Mutating a nanobody against a DUF371 protein

The target was a DUF371 domain-containing protein from the archaeal family Thermofilaceae, and the sequence used may be just one domain of it.

Target sequence: MQSIVAVEKLKAFGHPNVKAFHATTLEITRDNDLTPRGDCILAVSATKAAFDLSNDLKDSLRRGDWLVMILAIPGTNLYDYVIARGSCNLTFTDRRSLVVRKSDYIDGRTIAVKSTKAAKDIKREIISMLRNPYVQLDVILITMSSQIELNDSIIRLLLAKFL

The binder was a nanobody (VHH) of 124 residues.

Starting sequence: EVQLVESGGGLVRAGGSLRLSCAASLRGVTDGGFEMGWFRQDPGKEREFVAAILWYFNYPSYPDSVKGRFTISKDNARNAVYLQMNNLKPEDTAVYYCAVDLRLSPDYNLFQYWGQGTQVTVSS

Structure prediction before any mutation:
């Protein structure tokens, strides 16, 4: 039985240097600048970093709950999603960025591990739009207490309710 | 075809508790992609959102006026929702309606299907 524990929304924006080629990491940053070296970063000028997430979301992820991260471009039908796992070792101490990783590695930016997708796995059409600094990315973070069975129909329900 | 039957209303003293039930016939709706909940209305006023649960995800929503006092829950086997109302106040007096929305509208005023209502009266 799937059960949503916490829902959190944030937004971020494109940048001309968005490449999103990193094979194991996906990052969204509050910084407003991005060099070509930042190949895990999807979007900049984010409204929240790891530190800024609500206590309910942090507590859920520290219990090892599942994370669904939905990435959507407002005014379009473009979206993608990422499934990952929380960990009791998550600290949420970083004030600049949040990161989801395919590996188990945790630092202060890390909000989830064992991700199904990293930056290179996000739909290229979304990445192409995010090279425009005026394009907004809506990010929905959803934690669930049980193993997730997700498909496009289920993600569309989440988008309809929470965006 | 959607049919909703409420029960559990009645008279209770302030500070007391009541539990409302709503059984739904949701023929032709199989994927859990709906929201079901409770609204209330005093005579001459617009109806007020009280609680809803996003069915597939078992995710509840409440307005500030009842948060912490009211709890919505569901029973998948019976296609039923329950509203546990604790610490009741005279201002909670109203007709309570069960409702279902199959479109997942973000606007609670746009719920599609409604029951007949059950009276809750909270005496001081």
């Amino acid at each position: 039985m799937q059960s949503i524990v916490a829902v959190e929304k944030l937004k971020a924006f494109g940048h001309p240097n968005v490449k999103a080629f990193h094979a194991t990491t996906l990052e969204i940053t509050r910084d407003n600048d991005l060099t070509p070296r930042g190949d895990c970063i999807l979007a900049v000028s984010a409204t929240k970093a790891a530190f800024d997430l609500s206590n309910d979301l942090k507590d859920s992820l520290r219990r090892g709950d599942w994370l669904v991260m939905i990435l959507a471009i407002p005014g379009t039908n473009l979206y993608d999603y990422v499934i990952a796992r929380g960990s009791c070792n998550l600290t949420f101490t970083d004030r600049r960025s949040l990161v989801v990783r395919k590996s188990d590695y945790i630092d202060g930016r890390t909000i989830a591990v064992k991700s199904t997708k990293a930056a290179k796995d996000i739909k290229r059409e979304i990445i192409s739009m995010l090279r425009n600094p005026y394009v907004q990315l809506d990010v929905i973070l959803i934690t669930m207490s049980s193993q997730i069975e997700l498909n496009d129909s289920i993600i569309r329900l989440l988008l309809a309710k929470f965006l | 075809e959607v049919q909703l039957v409420e029960s559990g209303g009645g008279l209770v003293r302030a500070g007391g508790s009541l539990r409302l039930s709503c059984a739904a016939s949701l023929r032709g709706v199989t994927d859990g992609g709906f929201e079901m909940g409770w609204f209330r209305q005093d005579p001459g006023k617009e109806r007020e959102f009280v609680a809803a649960i996003l069915w597939y995800f078992n995710y509840p929503s409440y307005p500030d006026s009842v948060k912490g006092r009211f709890t919505i829950s569901k029973d998948n086997a019976r296609n039923a929702v329950y509203l546990q109302m604790n610490n009741l106040k005279p201002e909670d007096t109203a007709v309570y309606y069960c409702a279902v929305d199959l479109r997942l509208s973000p606007d609670y005023n746009l719920f599609q299907y409604w029951g007949q209502g059950t009276q809750v009266t909270v005496s001081s």

The site brought together the two ends of the target chain. It included Q2, S3, I4, V5 and V7 near the N-terminus, M144 on a strand, I148 in a loop, and a C-terminal helix bearing I154, L157, L158, A160, K161 and F162, followed by L163. Residues are numbered sequentially along each chain, without an antibody numbering scheme. All structures and binding effects described here were computed, and none was measured.

At the start, the nanobody's CDR2 loop laid L54, Y56, F57 and Y59 against this mostly hydrophobic surface. In CDR3, L104 leaned on target L157 and Y108 hydrogen-bonded to target K161, which also formed a salt bridge with E35 of CDR1. Each candidate was made from, and compared with, the best design so far, called the working design.

1. F57L/L104D was disfavored by the calculation. In CDR2, F57 had nestled among target I4, M144, I154 and L158, its backbone hydrogen-bonded to that of I4, while L104 in CDR3 had rested against target L157. The candidate could not be placed reliably, so its contacts were unknown. A smaller side chain at 57 and a charge beside a target leucine could each have been costly.

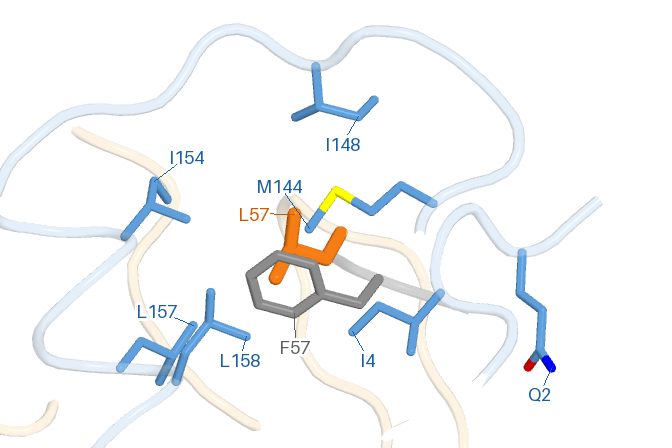
F57L near target I4, M144, I154 and L158, with the old side chain in gray, the new one in orange and target residues in blue. These views use one predicted model apiece and draw its polar contacts as dashes; the discussion ignores those that don't recur across predictions.

2. F57M was predicted to diminish binding. No dependable model of the complex emerged, but this time the loss belonged to one mutation. Methionine is hydrophobic too, yet flexible and narrow, and it probably could not fill the space among target I4, M144, I154 and L158 as a flat, rigid ring did.

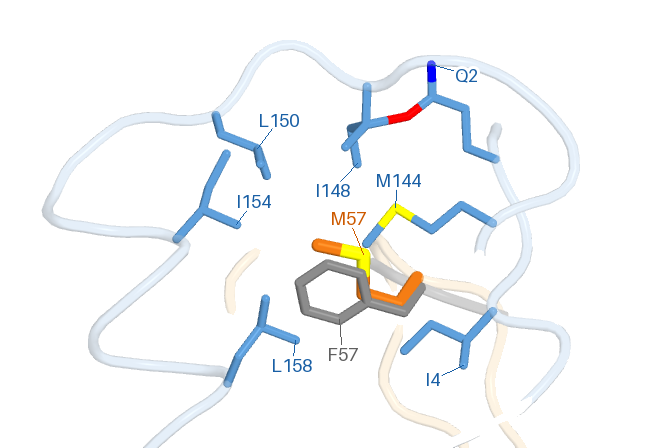
F57M with target I4, M144, I148, I154 and L158.

3. Y56N/F57I was expected to be a weaker binder. The pair removed neighboring CDR2 rings: Y56, which had lain against target I154, and F57 from the hydrophobic cluster around it. A small polar amide and a branched aliphatic side chain plausibly covered less of that surface, though the binding geometry was uncertain and their effects could not be separated.

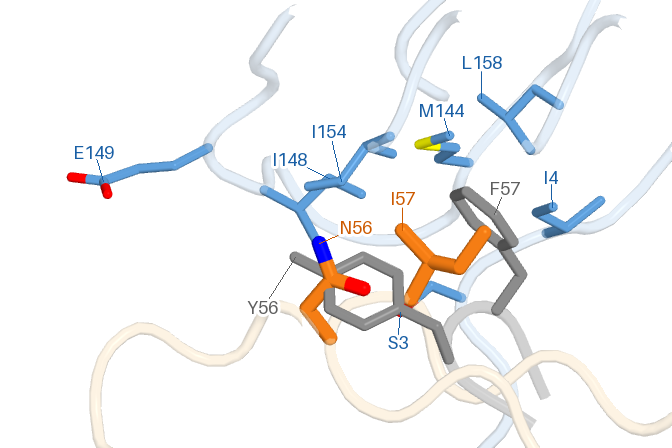
Y56N/F57I beside target I4, M144, I154 and L158.

4. The calculation disfavored Y59I. This CDR2 tyrosine had touched target I4, V7 and F162, spanning both ends of the chain. Isoleucine kept the hydrophobic character but presumably lacked the reach and broad face to do the same. Its own contacts could not be established.

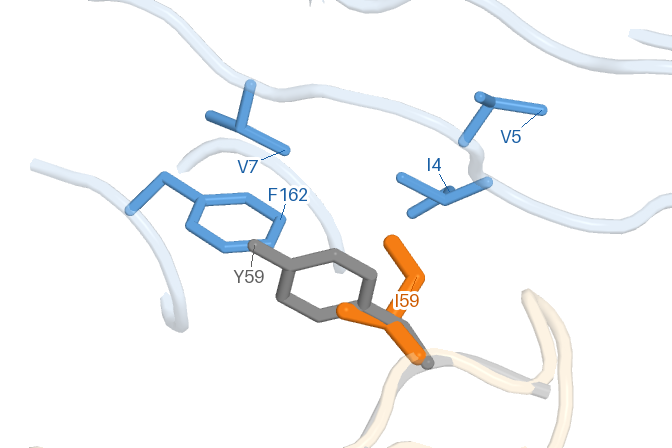
Y59I, laid onto the earlier design's pose, with target I4, V5, V7 and F162.

5. F57V/Y59T was predicted to diminish binding. Both rings that had flanked target I4 gave way to short, branched side chains, and the nanobody found no convincing placement. The result agreed with the single mutations at these positions, suggesting that this part of the site needed more bulk.

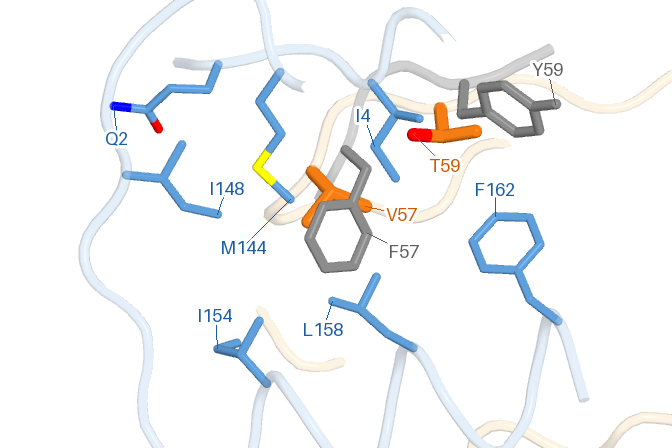
F57V/Y59T near target I4, M144, L158 and F162.

6. S105R was expected to be a stronger binder, and it became the working design. The CDR3 serine had made no consistent contact, and the arginine only grazed target A160 and K161. Elsewhere, binder Y56 gained contact with target L157 and binder P106 with target L163, while the F57 backbone bond to I4 and the Y108 bond to K161 were lost. The interface seemed to have shifted, but these contacts did not clearly explain the gain.

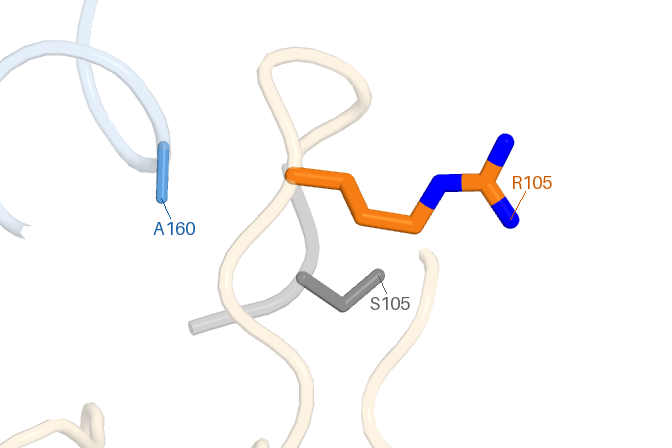
S105R next to target A160.

7. G33S/P60K was disfavored by the calculation. G33 in CDR1 had brushed target L157, and P60 in CDR2 had sat against target Q2. Replacing glycine and proline can alter a loop's backbone as well as its surface, but with no trustworthy model of the complex, the cause remained open.

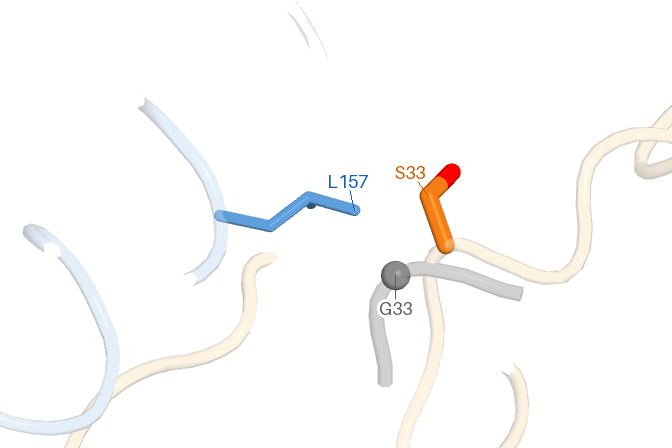
The G33S mutation of this pair, with target L157.

8. G33S alone left predicted binding about the same and was not kept. The serine lightly touched target S153 and I154 as well as L157. Binder E35, L54 and Y56 gained contacts with target K161, L157 and I148, respectively, while Y56 left L157 and P106 left L163. Since serine was tolerated, the previous loss probably involved P60K, alone or in combination.

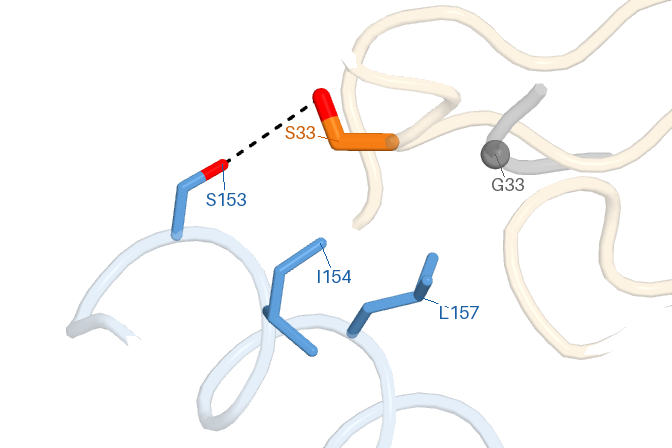
G33S facing target S153, I154 and L157.

9. N58Y/Y59R was expected to be a much weaker binder. In CDR2, N58 had contacted target Q2, and Y59 had covered target I4 and F162. The new arrangement could not be modelled with confidence. Putting a charged arginine on that hydrophobic patch was a likely penalty, although the bulky tyrosine at 58 may have contributed.

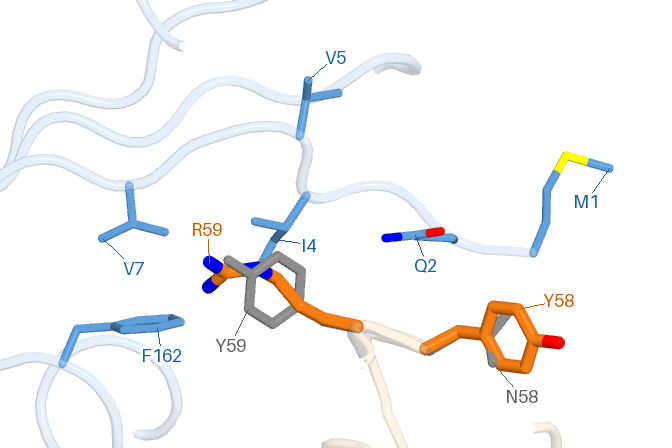
N58Y/Y59R, laid onto the earlier design's pose, near target Q2, I4 and F162.

10. The calculation strongly disfavored E35G/L54G. E35 in CDR1 had supplied the salt bridge to target K161, and L54 in CDR2 had pressed against K161 and F162. Glycines could provide neither the charge nor the hydrophobic cover, and might also have loosened the loops. The candidate had no well-defined position on the target, and the loss could not be divided between the mutations.

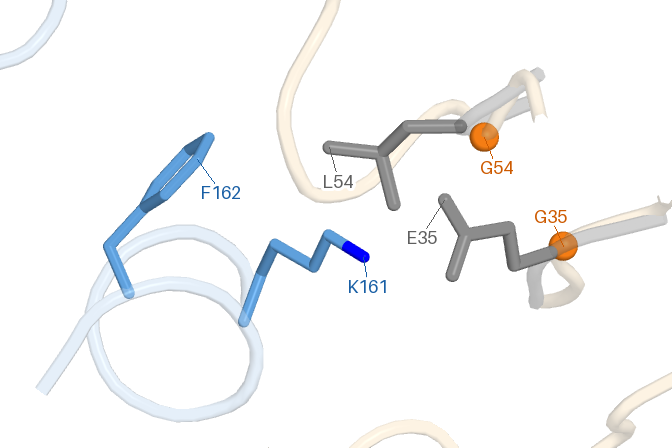
E35G/L54G, laid onto the earlier design's pose, with target K161 and F162.

11. G33S/L104P was predicted to boost binding, and both mutations were carried forward. In CDR3, L104 had only skimmed target L157 and A160, whereas proline sat firmly against L157. S33 again grazed target S153, I154 and L157. Binder Y56 traded L157 for I148 and a hydrogen bond to the backbone of target E149, and P106 lost L163. Because G33S alone had been neutral, proline was the likelier source of the gain, perhaps by stiffening CDR3, though it may have needed the serine.

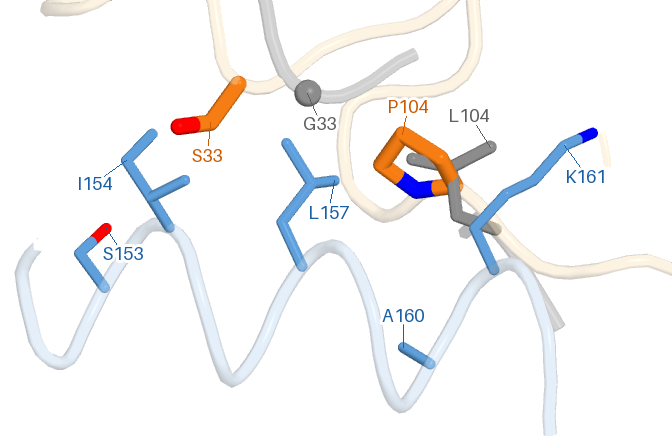
G33S/L104P along target S153, I154, L157, A160 and K161.

12. P60K/N109S made little difference to predicted binding and was set aside. Lysine gave up the faint contact of P60 with target Q2, and position 109 in CDR3 had no lasting contact with either side chain. F57 regained its backbone bond to target I4, Y59 reached V7 and P104 reached K161, but Y56 lost its bond to E149. Any cost of P60K therefore seemed to depend on the surrounding sequence.

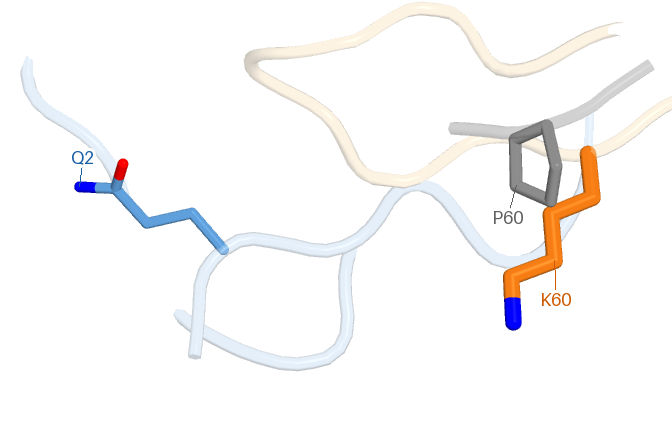
P60K beside target Q2.

13. Y56L/R103V was favored by the calculation and became the working design. Y56 had contacted target I148 and I154 and bonded to the E149 backbone, yet leucine merely brushed Q2. Position 103 in CDR3 made no regular contact before or after. F57 exchanged a backbone bond to target S3 for the one to I4, Y59 gained V7, and P104 lost its hold on L157. CDR2 may have settled better against the target's N-terminal segment, but neither mutation was tested alone.

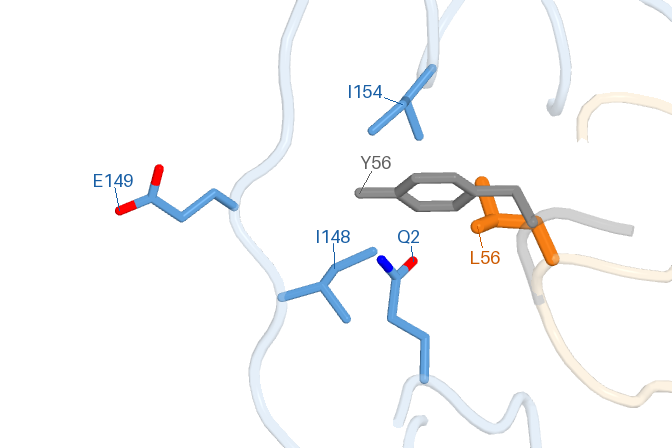
Y56L with target Q2, I148, E149 and I154.

14. F57L was predicted to diminish binding sharply. Leucine kept the backbone bond to target I4 and the side-chain contacts with I4 and L158, but lost M144, I148 and I154. Binder L54 also lost target K161, and new contacts from N58 to target S3 and P104 to target L157 did not compensate. The ring's value appeared to lie in reaching across the whole hydrophobic cluster.

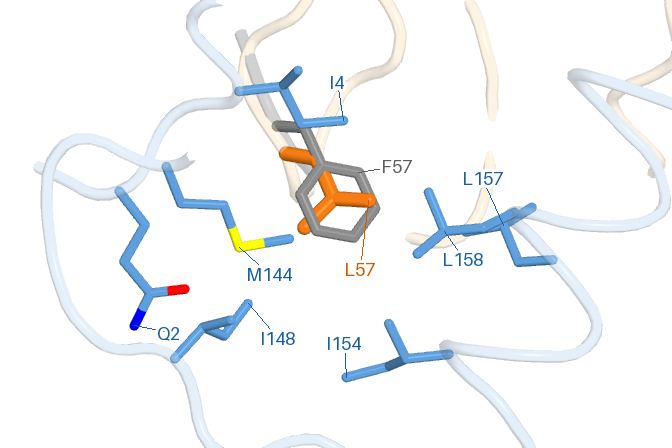
F57L among target I4, M144, I148, I154 and L158.

15. S33V was expected to be a weaker binder. Valine in CDR1 made fuller contact with target L157 than serine had, but binder L54 lost its contact with target K161. Since glycine and serine had both been acceptable here, the branched side chain may have crowded the helix and disturbed the neighboring fit.

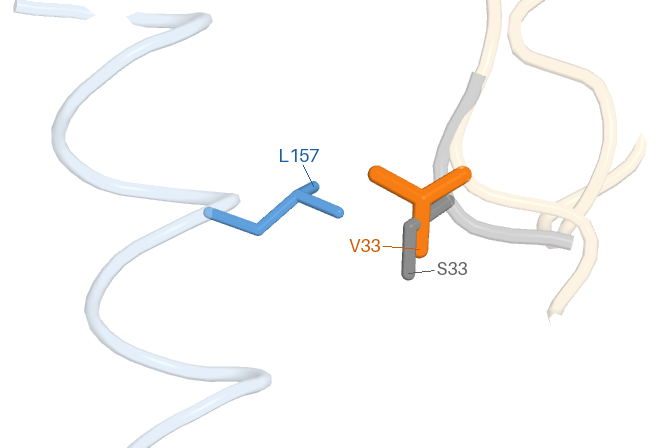
S33V against target L157.

16. F57L/Y108Q was heavily disfavored by the calculation. It removed the F57 ring from its cluster along with the CDR3 tyrosine that had hydrogen-bonded to target K161, and no reliable complex was obtained. F57L alone had already caused a large predicted loss, so this said little about whether glutamine could replace Y108.

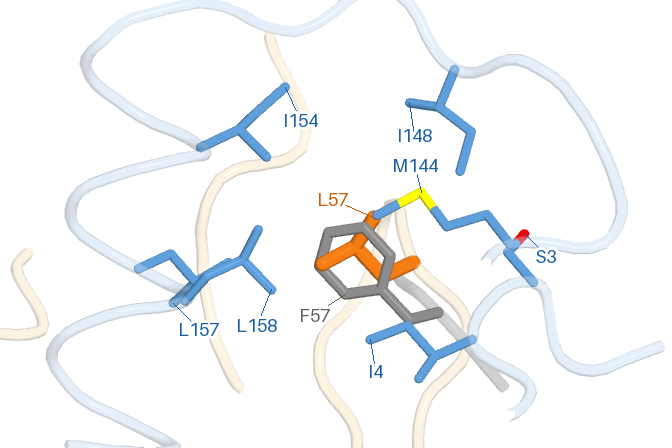
F57L near target I4, M144, I148, I154 and L158.

The best design overall was candidate 13, carrying G33S/Y56L/R103V/L104P/S105R. It was expected to be a much stronger binder than the starting nanobody, although its modelled interface was only moderately certain.

Final sequence: EVQLVESGGGLVRAGGSLRLSCAASLRGVTDGSFEMGWFRQDPGKEREFVAAILWLFNYPSYPDSVKGRFTISKDNARNAVYLQMNNLKPEDTAVYYCAVDLVPRPDYNLFQYWGQGTQVTVSS

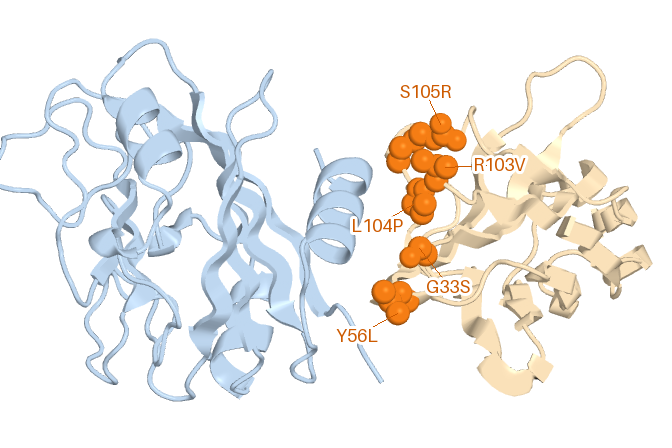
The final complex, with the target in pale blue, the binder in pale orange and the side chains that differ from the start as orange spheres.

Against this target, the predictions favored two aromatic anchors in CDR2. F57 reached target I4, M144, I148, I154 and L158 while pairing its backbone with I4, and Y59 covered target I4, V7 and F162. Every candidate that replaced either ring fared worse, even with another hydrophobic residue.

The favored design also surrounded target K161, with an acidic partner in E35, a hydrogen bond from Y108, and nonpolar contact from L54, P104 and P106. L54 extended to target L157 and F162 as well. The separate contributions of these residues were not established. Around this core, the predictions favored arginine at 105, proline at 104 alongside a small residue at 33, and L56 together with V103, even though several of these hardly touched the target. They argued against smaller or more flexible side chains at 57 and 59, valine at 33, and stripping E35 and L54 together, and less directly against a charge at 59.